Engineer: The target is photosystem II extrinsic protein V from Synechocystis sp.: VELTESTRTIPLDEAGGTTTLTARQFTNGQKIFVDTCTQCHLQGKTKTNNNVSLGLADLAGAEPRRDNVLALVEFLKNPKSYDGEDDYSELHPNISRPDIYPEMRNYTEDDIFDVAGYTLIAPKLDERWGGTIYF

The starting nanobody, numbered sequentially along its chain, is: QVQLVESGGGLVQPGGSLRLSCAASGFSLNKYFMTWVRQAPGKGPEWIATILSAERSVYADSTKGRFTISRDNAKNTLYLQMTSLKPEDTALYYCARYSTAKVRGGGYDYRGPGTQVTVSS

Here is the predicted structure of the unmutated complex.
Amino acid sequence: VELTESTRTIPLDEAGGTTTLTARQFTNGQKIFVDTCTQCHLQGKTKTNNNVSLGLADLAGAEPRRDNVLALVEFLKNPKSYDGEDDYSELHPNISRPDIYPEMRNYTEDDIFDVAGYTLIAPKLDERWGGTIYF
Amino acid sequence: QVQLVESGGGLVQPGGSLRLSCAASGFSLNKYFMTWVRQAPGKGPEWIATILSAERSVYADSTKGRFTISRDNAKNTLYLQMTSLKPEDTALYYCARYSTAKVRGGGYDYRGPGTQVTVSS
């Protein structure tokens, strides 16, 4: 699958907004994902919980939905449980707790935007992202 | 206490221009993604534009090239500059603040009461 402007166009929010990552933003987001996220999320899976992958269906099932950029950015600033009820700031890496997550301490909100965007583009490029194909 | 108050709406002829303002209090505008939404009678809400940073904004196709979102951090005010207005632009326009503090509204936790824009001969 080719990385095109159409492929890099993704939902911004639940209200019908969209955004298109530039090639540079995509590359930055991919680098951050590889450097920091793949320990748990290689190929969009979640090694510690099969029921909460980074596949689009699993992102959509979160409360609030996470199948959009703004929701993923907010999650990486202030993570919540899948049902939205519990604070996960001490359970999931985020940029708000560099004291707990030194691997996150140098990322800006623009960096977090880019990795959120990459996370929504990756399933278009890799049909096995998140492990959601059953055989 | 978070508050958003829109102003600048009114009756305007087709082809005209308006600038809407959204005055924010209780928080700093530049720390949140801010969005303009409009709602015409009998229709669902329609996303218009979101400002992501001083240099990054995104727009709906229906208004792209005609509407510009901006903000003034010193006045803590969000703007929507509208030009080449059409009767189809008639709607209640409101601003909304993005946050995960409440899950309803697709991640928008506060909105203003809106300002009416009517485009008519």

Analyst: All structures and binding effects discussed here are computed rather than measured.

Engineer: What does V58Q+G106Y do to the nanobody?

Analyst: Predicted binding is stronger, and this mutant becomes the parent. In CDR2, Q58 keeps valine's contact with target L12 and adds packing and a hydrogen bond to T19. In CDR3, G106 only grazes target E14, whereas Y106 lies against target A71, E74, F75 and K80 and hydrogen-bonds to the backbone of N78 and K80. Binder Y108 also gains contact with target A15. Since the mutations arrive together, neither can take the credit alone.

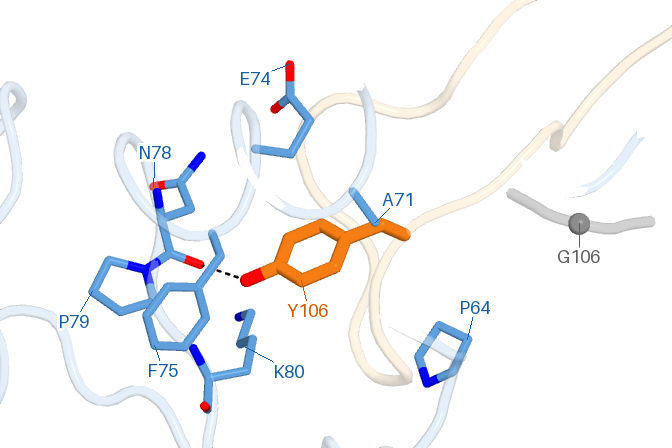
G106Y beside target P64, A71, E74, F75, N78 and K80, with the old residue in gray, the new one in orange and the target in blue. Only one of the repeated predictions is pictured each time, with dashes for its possible hydrogen bonds; the text goes by what most predictions agree on, which may be fewer bonds.

Engineer: What about G105L, next door in CDR3?

Analyst: It weakens predicted binding, so the parent stays. Leucine rests on target P64, which glycine only brushes, and binder A101 gains contacts with target E74, K77 and N78. However, binder F33 loses target V73, binder W47 loses target L12, and binder Y98 loses its hydrogen bond to the target's A71 backbone. The loop's gains may come at the expense of more valuable contacts.

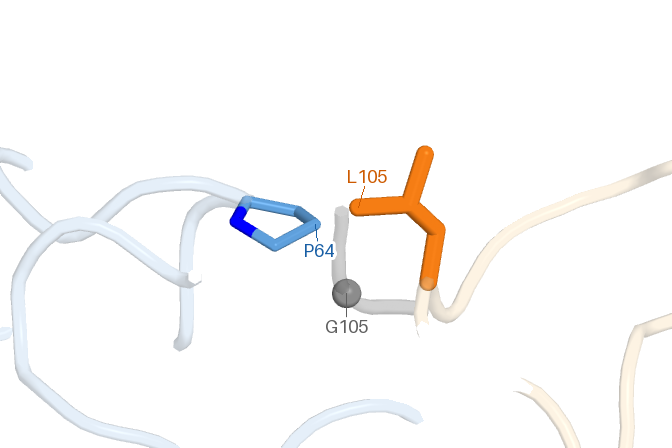
G105L with target P64.

Engineer: How does R56W in CDR2 fare?

Analyst: Predicted binding is far weaker, and the mutant is dropped. The parent's R56 lies against target D110 and forms salt bridges with D110 and D114, a helical turn apart. With tryptophan, the nanobody has no reliable placement. A bulky, neutral ring cannot balance those negative charges, which probably explains the loss.

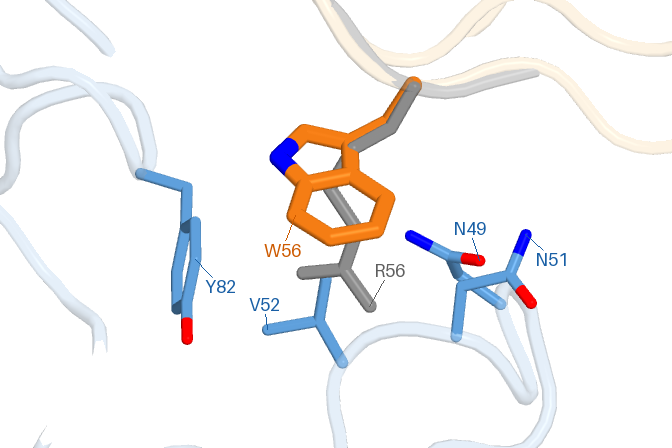
R56W, with the old binder overlaid on the new pose and target N49, N51, V52 and Y82 drawn.

Engineer: And A54G, in the same loop?

Analyst: This gives stronger predicted binding and is carried forward. Alanine has no lasting contact with the target, but the G54 backbone hydrogen-bonds to target E109. Binder S53 also bonds to E109, while framework W47 loses target G16. Glycine allows backbone angles that are costly for other residues, so it may let the loop turn toward the carboxylate.

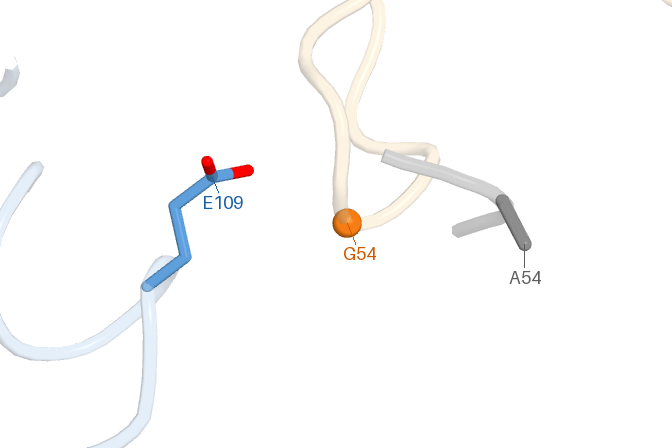
A54G with target E109.

Engineer: What happens with Y106G, which restores the original CDR3 residue?

Analyst: Predicted binding is about the same, and the parent keeps Y106. The tyrosine's broad packing and its bonds to the target's N78 and K80 backbone give way to a hydrogen bond from the glycine backbone to target E14. Binder W47, T100 and K102 gain contacts, while binder R56 loses target F113 and D114. Either these changes cancel or the tyrosine contributes less than its footprint suggests.

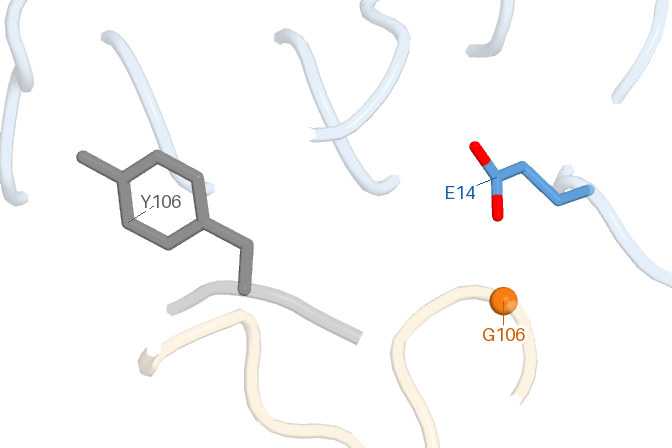
Y106G with target E14.

Engineer: What comes of F33Y+R56N, spanning CDR1 and CDR2?

Analyst: Much weaker predicted binding, so neither is kept. In the parent, F33 sits on target L70 and V73, and R56 pairs with target D110 and D114 while touching F113. The mutant's pose is too uncertain to read. Tyrosine adds a hydroxyl near a hydrophobic patch, and asparagine gives up charge and reach. R56W makes the lost arginine a plausible cause, but F33Y could also contribute.

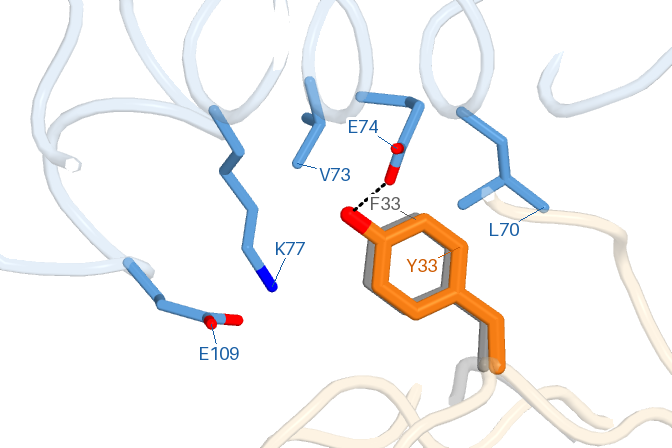
F33Y with target L70, V73, E74, K77 and E109.

Engineer: And G54R+S99R, adding arginines to CDR2 and CDR3?

Analyst: The pair makes predicted binding far weaker and is discarded. The parent's G54 bonds through its backbone to target E109, and its S99 just skims target E74. No dependable complex emerges for the mutant. Although both target residues are acidic, arginine may distort the turn at 54 or crowd the interface at 99, and these possibilities cannot be separated.

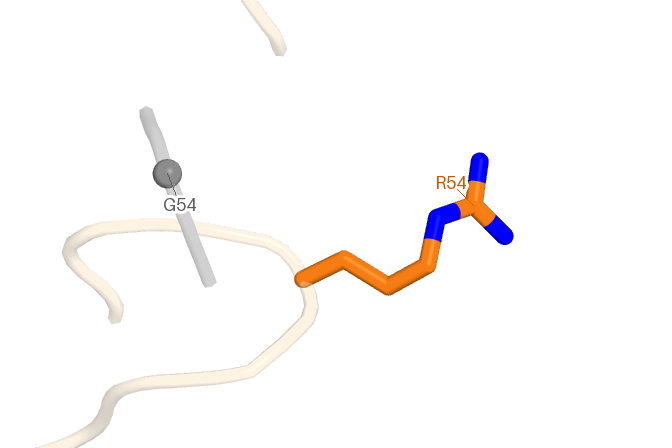
G54R, with no target residue near enough to be drawn.

Engineer: What does Y106N do in CDR3?

Analyst: Predicted binding is slightly stronger, making this the new parent. Asparagine trades the tyrosine's extensive contacts for packing against target E14. Binder Y108 loses its contacts with E14, and binder T100 gains target P64. Together with the glycine result, this suggests that position 106 needs no large ring, and a small polar residue suits the edge of this acidic target loop.

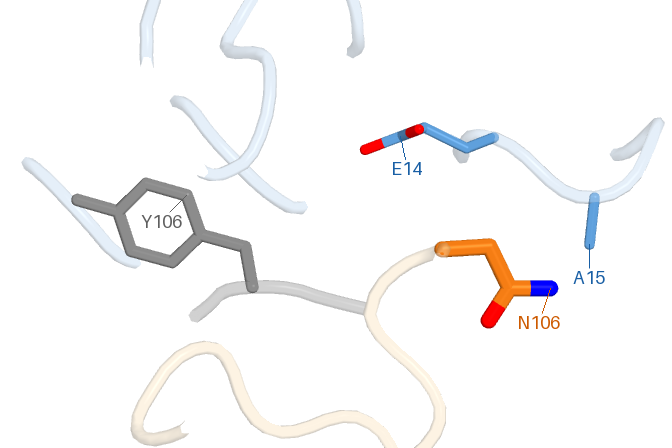
Y106N with target E14 and A15.

Engineer: How about S53K in CDR2?

Analyst: It leaves predicted binding much weaker, so serine stays. In this parent, S53 hydrogen-bonds to target K77, while the lysine mutant cannot be placed with confidence. A long, positive side chain would probably crowd the site and repel K77, even with target E109 nearby.

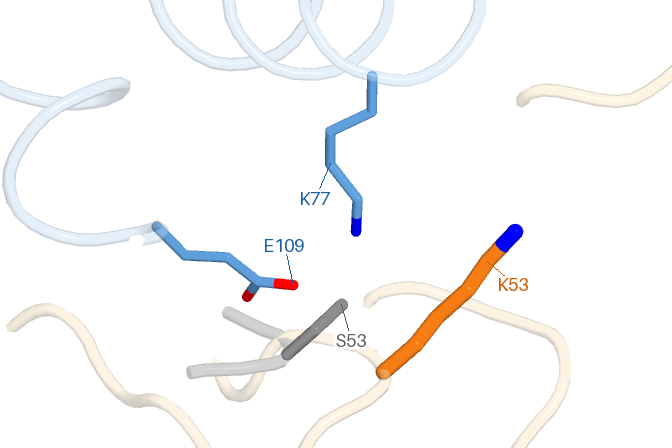
S53K with target K77 and E109.

Engineer: What if Q58V returns that CDR2 position to valine?

Analyst: Predicted binding becomes stronger, and valine is adopted. Both residues touch target L12, T19 and F113, and only glutamine hydrogen-bonds to T19. A compact hydrophobic side chain seems to suit the leucine and phenylalanine well enough to outweigh that bond. Neither half of V58Q+G106Y proves necessary in these later parents, so a mutation's value may depend on its surroundings.

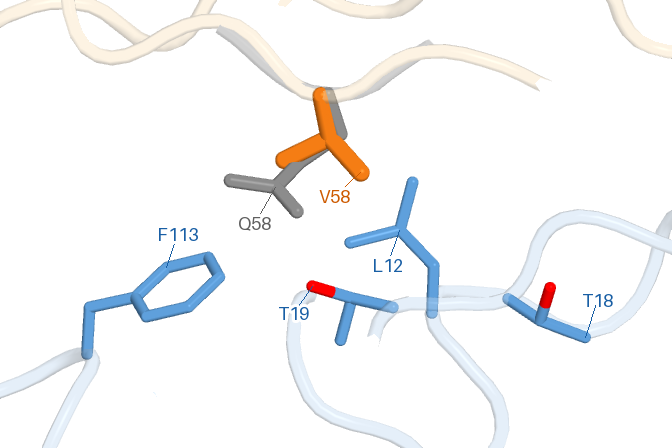
Q58V with target L12, T18, T19 and F113.

Engineer: What is the effect of F33M in CDR1?

Analyst: Predicted binding is essentially unchanged, and F33 remains. Methionine covers target L70 and V73 as phenylalanine does. Nearby packing shifts, with binder T50 moving from target L12 to L70 and binder L52 losing L70. This patch appears to need hydrophobic cover, which a flexible chain can supply about as well as a ring.

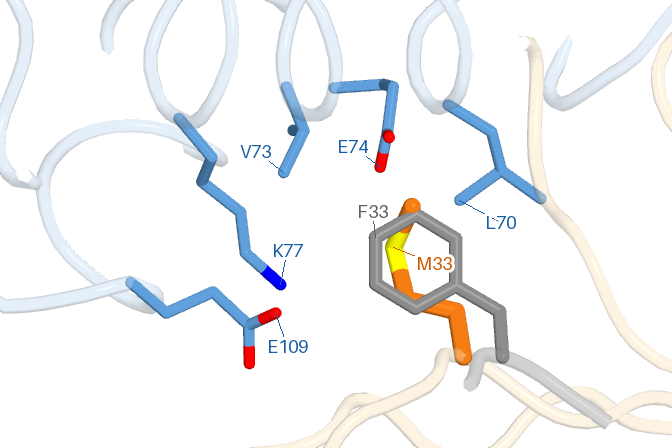
F33M with target L70, V73, E74, K77 and E109.

Engineer: And E55N in CDR2?

Analyst: There is little difference in predicted binding, so the parent stands. Glutamate makes no consistent target contact, and asparagine only brushes target E109. Removing a negative charge near an acidic surface could help in principle, but this side chain seems too peripheral to matter.

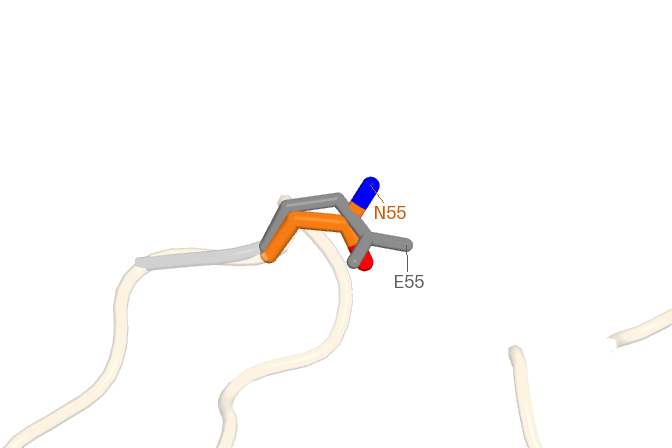
E55N, with no target residue within drawing distance.

Engineer: How does L52W, also in CDR2, turn out?

Analyst: Predicted binding is far weaker, and leucine is retained. L52 fits among target L70, E109 and F113, spanning neighboring helices. Tryptophan yields no trustworthy pose. It is hydrophobic too, but its rigid rings are probably too large for the space.

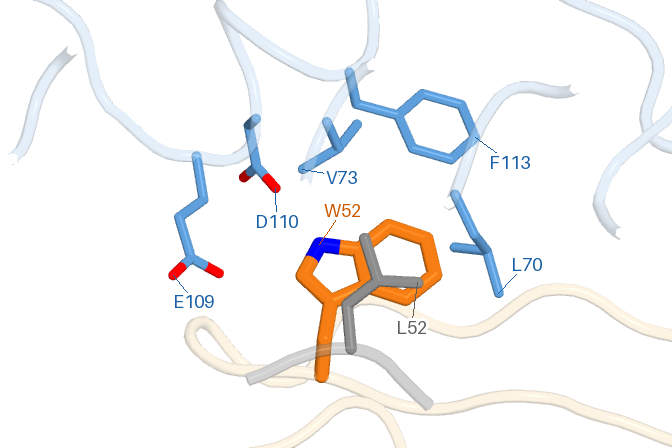
L52W with target L70, V73, E109, D110 and F113.

Engineer: What about G105K in CDR3?

Analyst: It makes predicted binding slightly stronger and joins the parent. Glycine grazes target E14, and lysine has no steady partner at all. Its neighbor R104, however, gains a salt bridge to target E14 and packing against P64, while binder N106 loses E14. The benefit may be indirect: lysine can stay in water and add positive charge near acidic residues, whereas the earlier leucine may draw the loop out of position by settling on target P64.

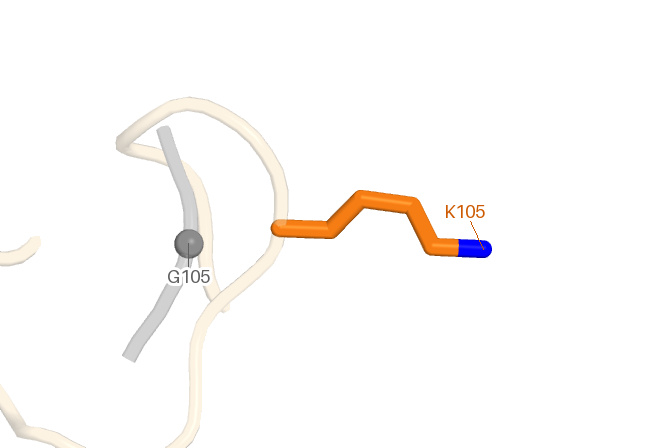
G105K, with the old binder overlaid on the new pose and no target residue close enough to show.

Engineer: What does V58S do in CDR2?

Analyst: Predicted binding is much weaker, so valine stays. Serine hydrogen-bonds to target T19 but gives up the packing against L12, T19 and F113. Binder L52 also loses target L70 and E109, and gains elsewhere, such as a bond from binder S53 to E109, do not compensate. Across valine, glutamine and serine, covering this patch appears to matter more than bonding to T19.

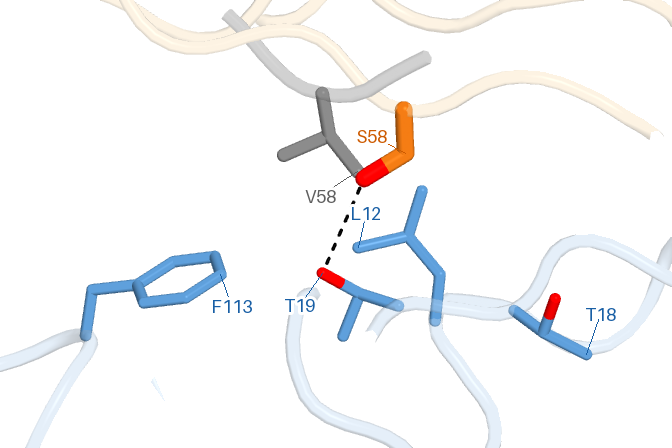
V58S with target L12, T18, T19 and F113.

Engineer: And Y98M in CDR3?

Analyst: This mutant is set aside, with far weaker predicted binding. Y98 rests against target L70 and hydrogen-bonds to the backbone of target A71. With methionine, the nanobody's position is uncertain. Methionine keeps some hydrophobic character but lacks the rigid ring and the hydroxyl, and either could be important.

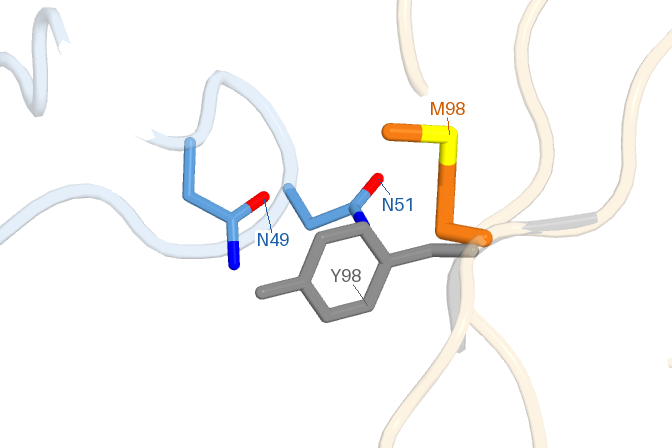
Y98M, with the old binder overlaid on the new pose and target N49 and N51 drawn.

Engineer: What about Y98E at the same position?

Analyst: Predicted binding is again far weaker, and Y98 is kept. No credible pose replaces the tyrosine's contacts with target L70 and A71. Glutamate can accept hydrogen bonds, but it would put a charge against a leucine. Both substitutions suggest that the site favors tyrosine's combination of a nonpolar face and a polar tip.

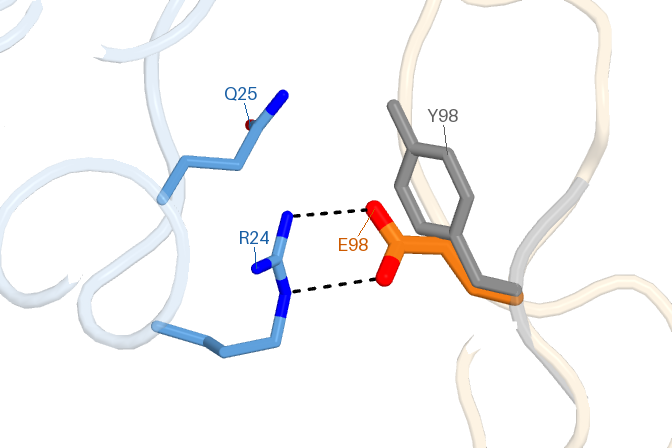
Y98E, with the old binder overlaid on the new pose and target R24 and Q25 drawn.

Engineer: How does T100F fare, further along CDR3?

Analyst: It greatly weakens predicted binding and is not carried forward. Threonine tucks against target P64 and E74, while the phenylalanine mutant finds no convincing placement. The likely difficulty is size, since a large ring here could hold the loop away from the target.

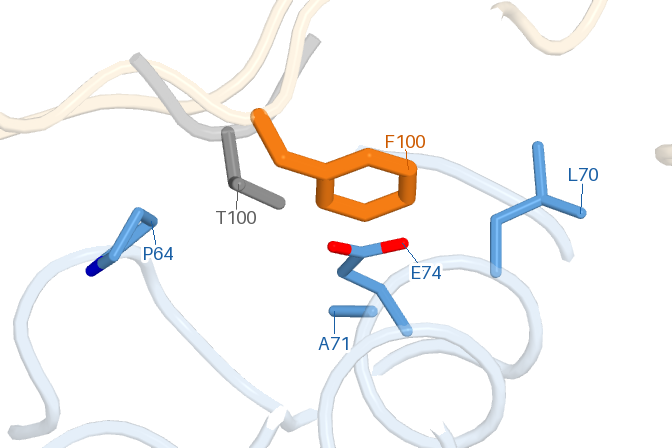
T100F with target P64, L70, A71 and E74.

Engineer: And R56H, back in CDR2?

Analyst: Predicted binding is weaker, so arginine remains. Histidine still touches target D110 and F113, hydrogen-bonds to D110 and adds contacts with E109, but the salt bridges to D110 and D114 disappear. Binder W47 and L52 also lose some packing, while F33 gains some. Histidine is shorter and mostly neutral, so, as with tryptophan, the loss probably reflects missing charge and reach.

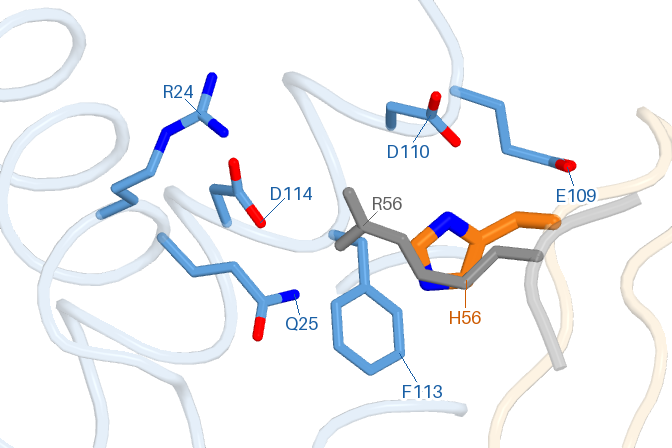
R56H with target R24, Q25, E109, D110, F113 and D114.

Engineer: Which design is best overall?

Analyst: It is the parent established by G105K: QVQLVESGGGLVQPGGSLRLSCAASGFSLNKYFMTWVRQAPGKGPEWIATILSGERSVYADSTKGRFTISRDNAKNTLYLQMTSLKPEDTALYYCARYSTAKVRKNGYDYRGPGTQVTVSS

Relative to the start, it carries A54G+G105K+G106N. Its predicted binding is far stronger, and its interface is modelled with confidence.

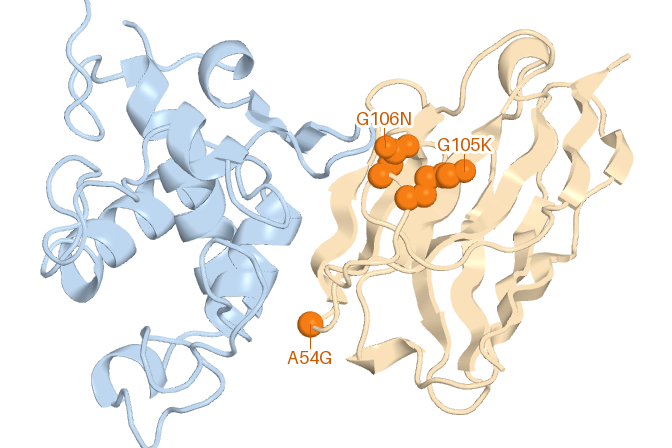
The whole final complex, with the target in pale blue, the binder in pale orange and the side chains that differ from the start as orange spheres.

Engineer: What does this target want from a binder?

Analyst: The predictions favor closely fitted hydrophobic cover over target L12, L70, V73 and F113. On the binder, that means phenylalanine or methionine at 33, leucine at 52 and valine at 58, with tyrosine at 98 adding a hydrogen bond to the target backbone. Binder W47 and T50 also cover target L12, though no mutant tests them.

Around that patch, they favor arginine at binder position 56 for target D110 and D114, a small serine and glycine at 53 and 54 for target K77 and E109, and a compact threonine at 100 for target P64 and E74. Lysine at 105 and asparagine at 106 offer slight predicted gains, in a stretch of CDR3 where K102 pairs with target E85 and R104 with target E14 and E63.

The predictions argue against large rings at binder positions 52 and 100, lysine at 53, leucine at 105, polar replacements at 58, and giving up R56 or Y98. Positive charge seems useful only where it fits, and extra contacts are a poor trade when they disturb the central packing.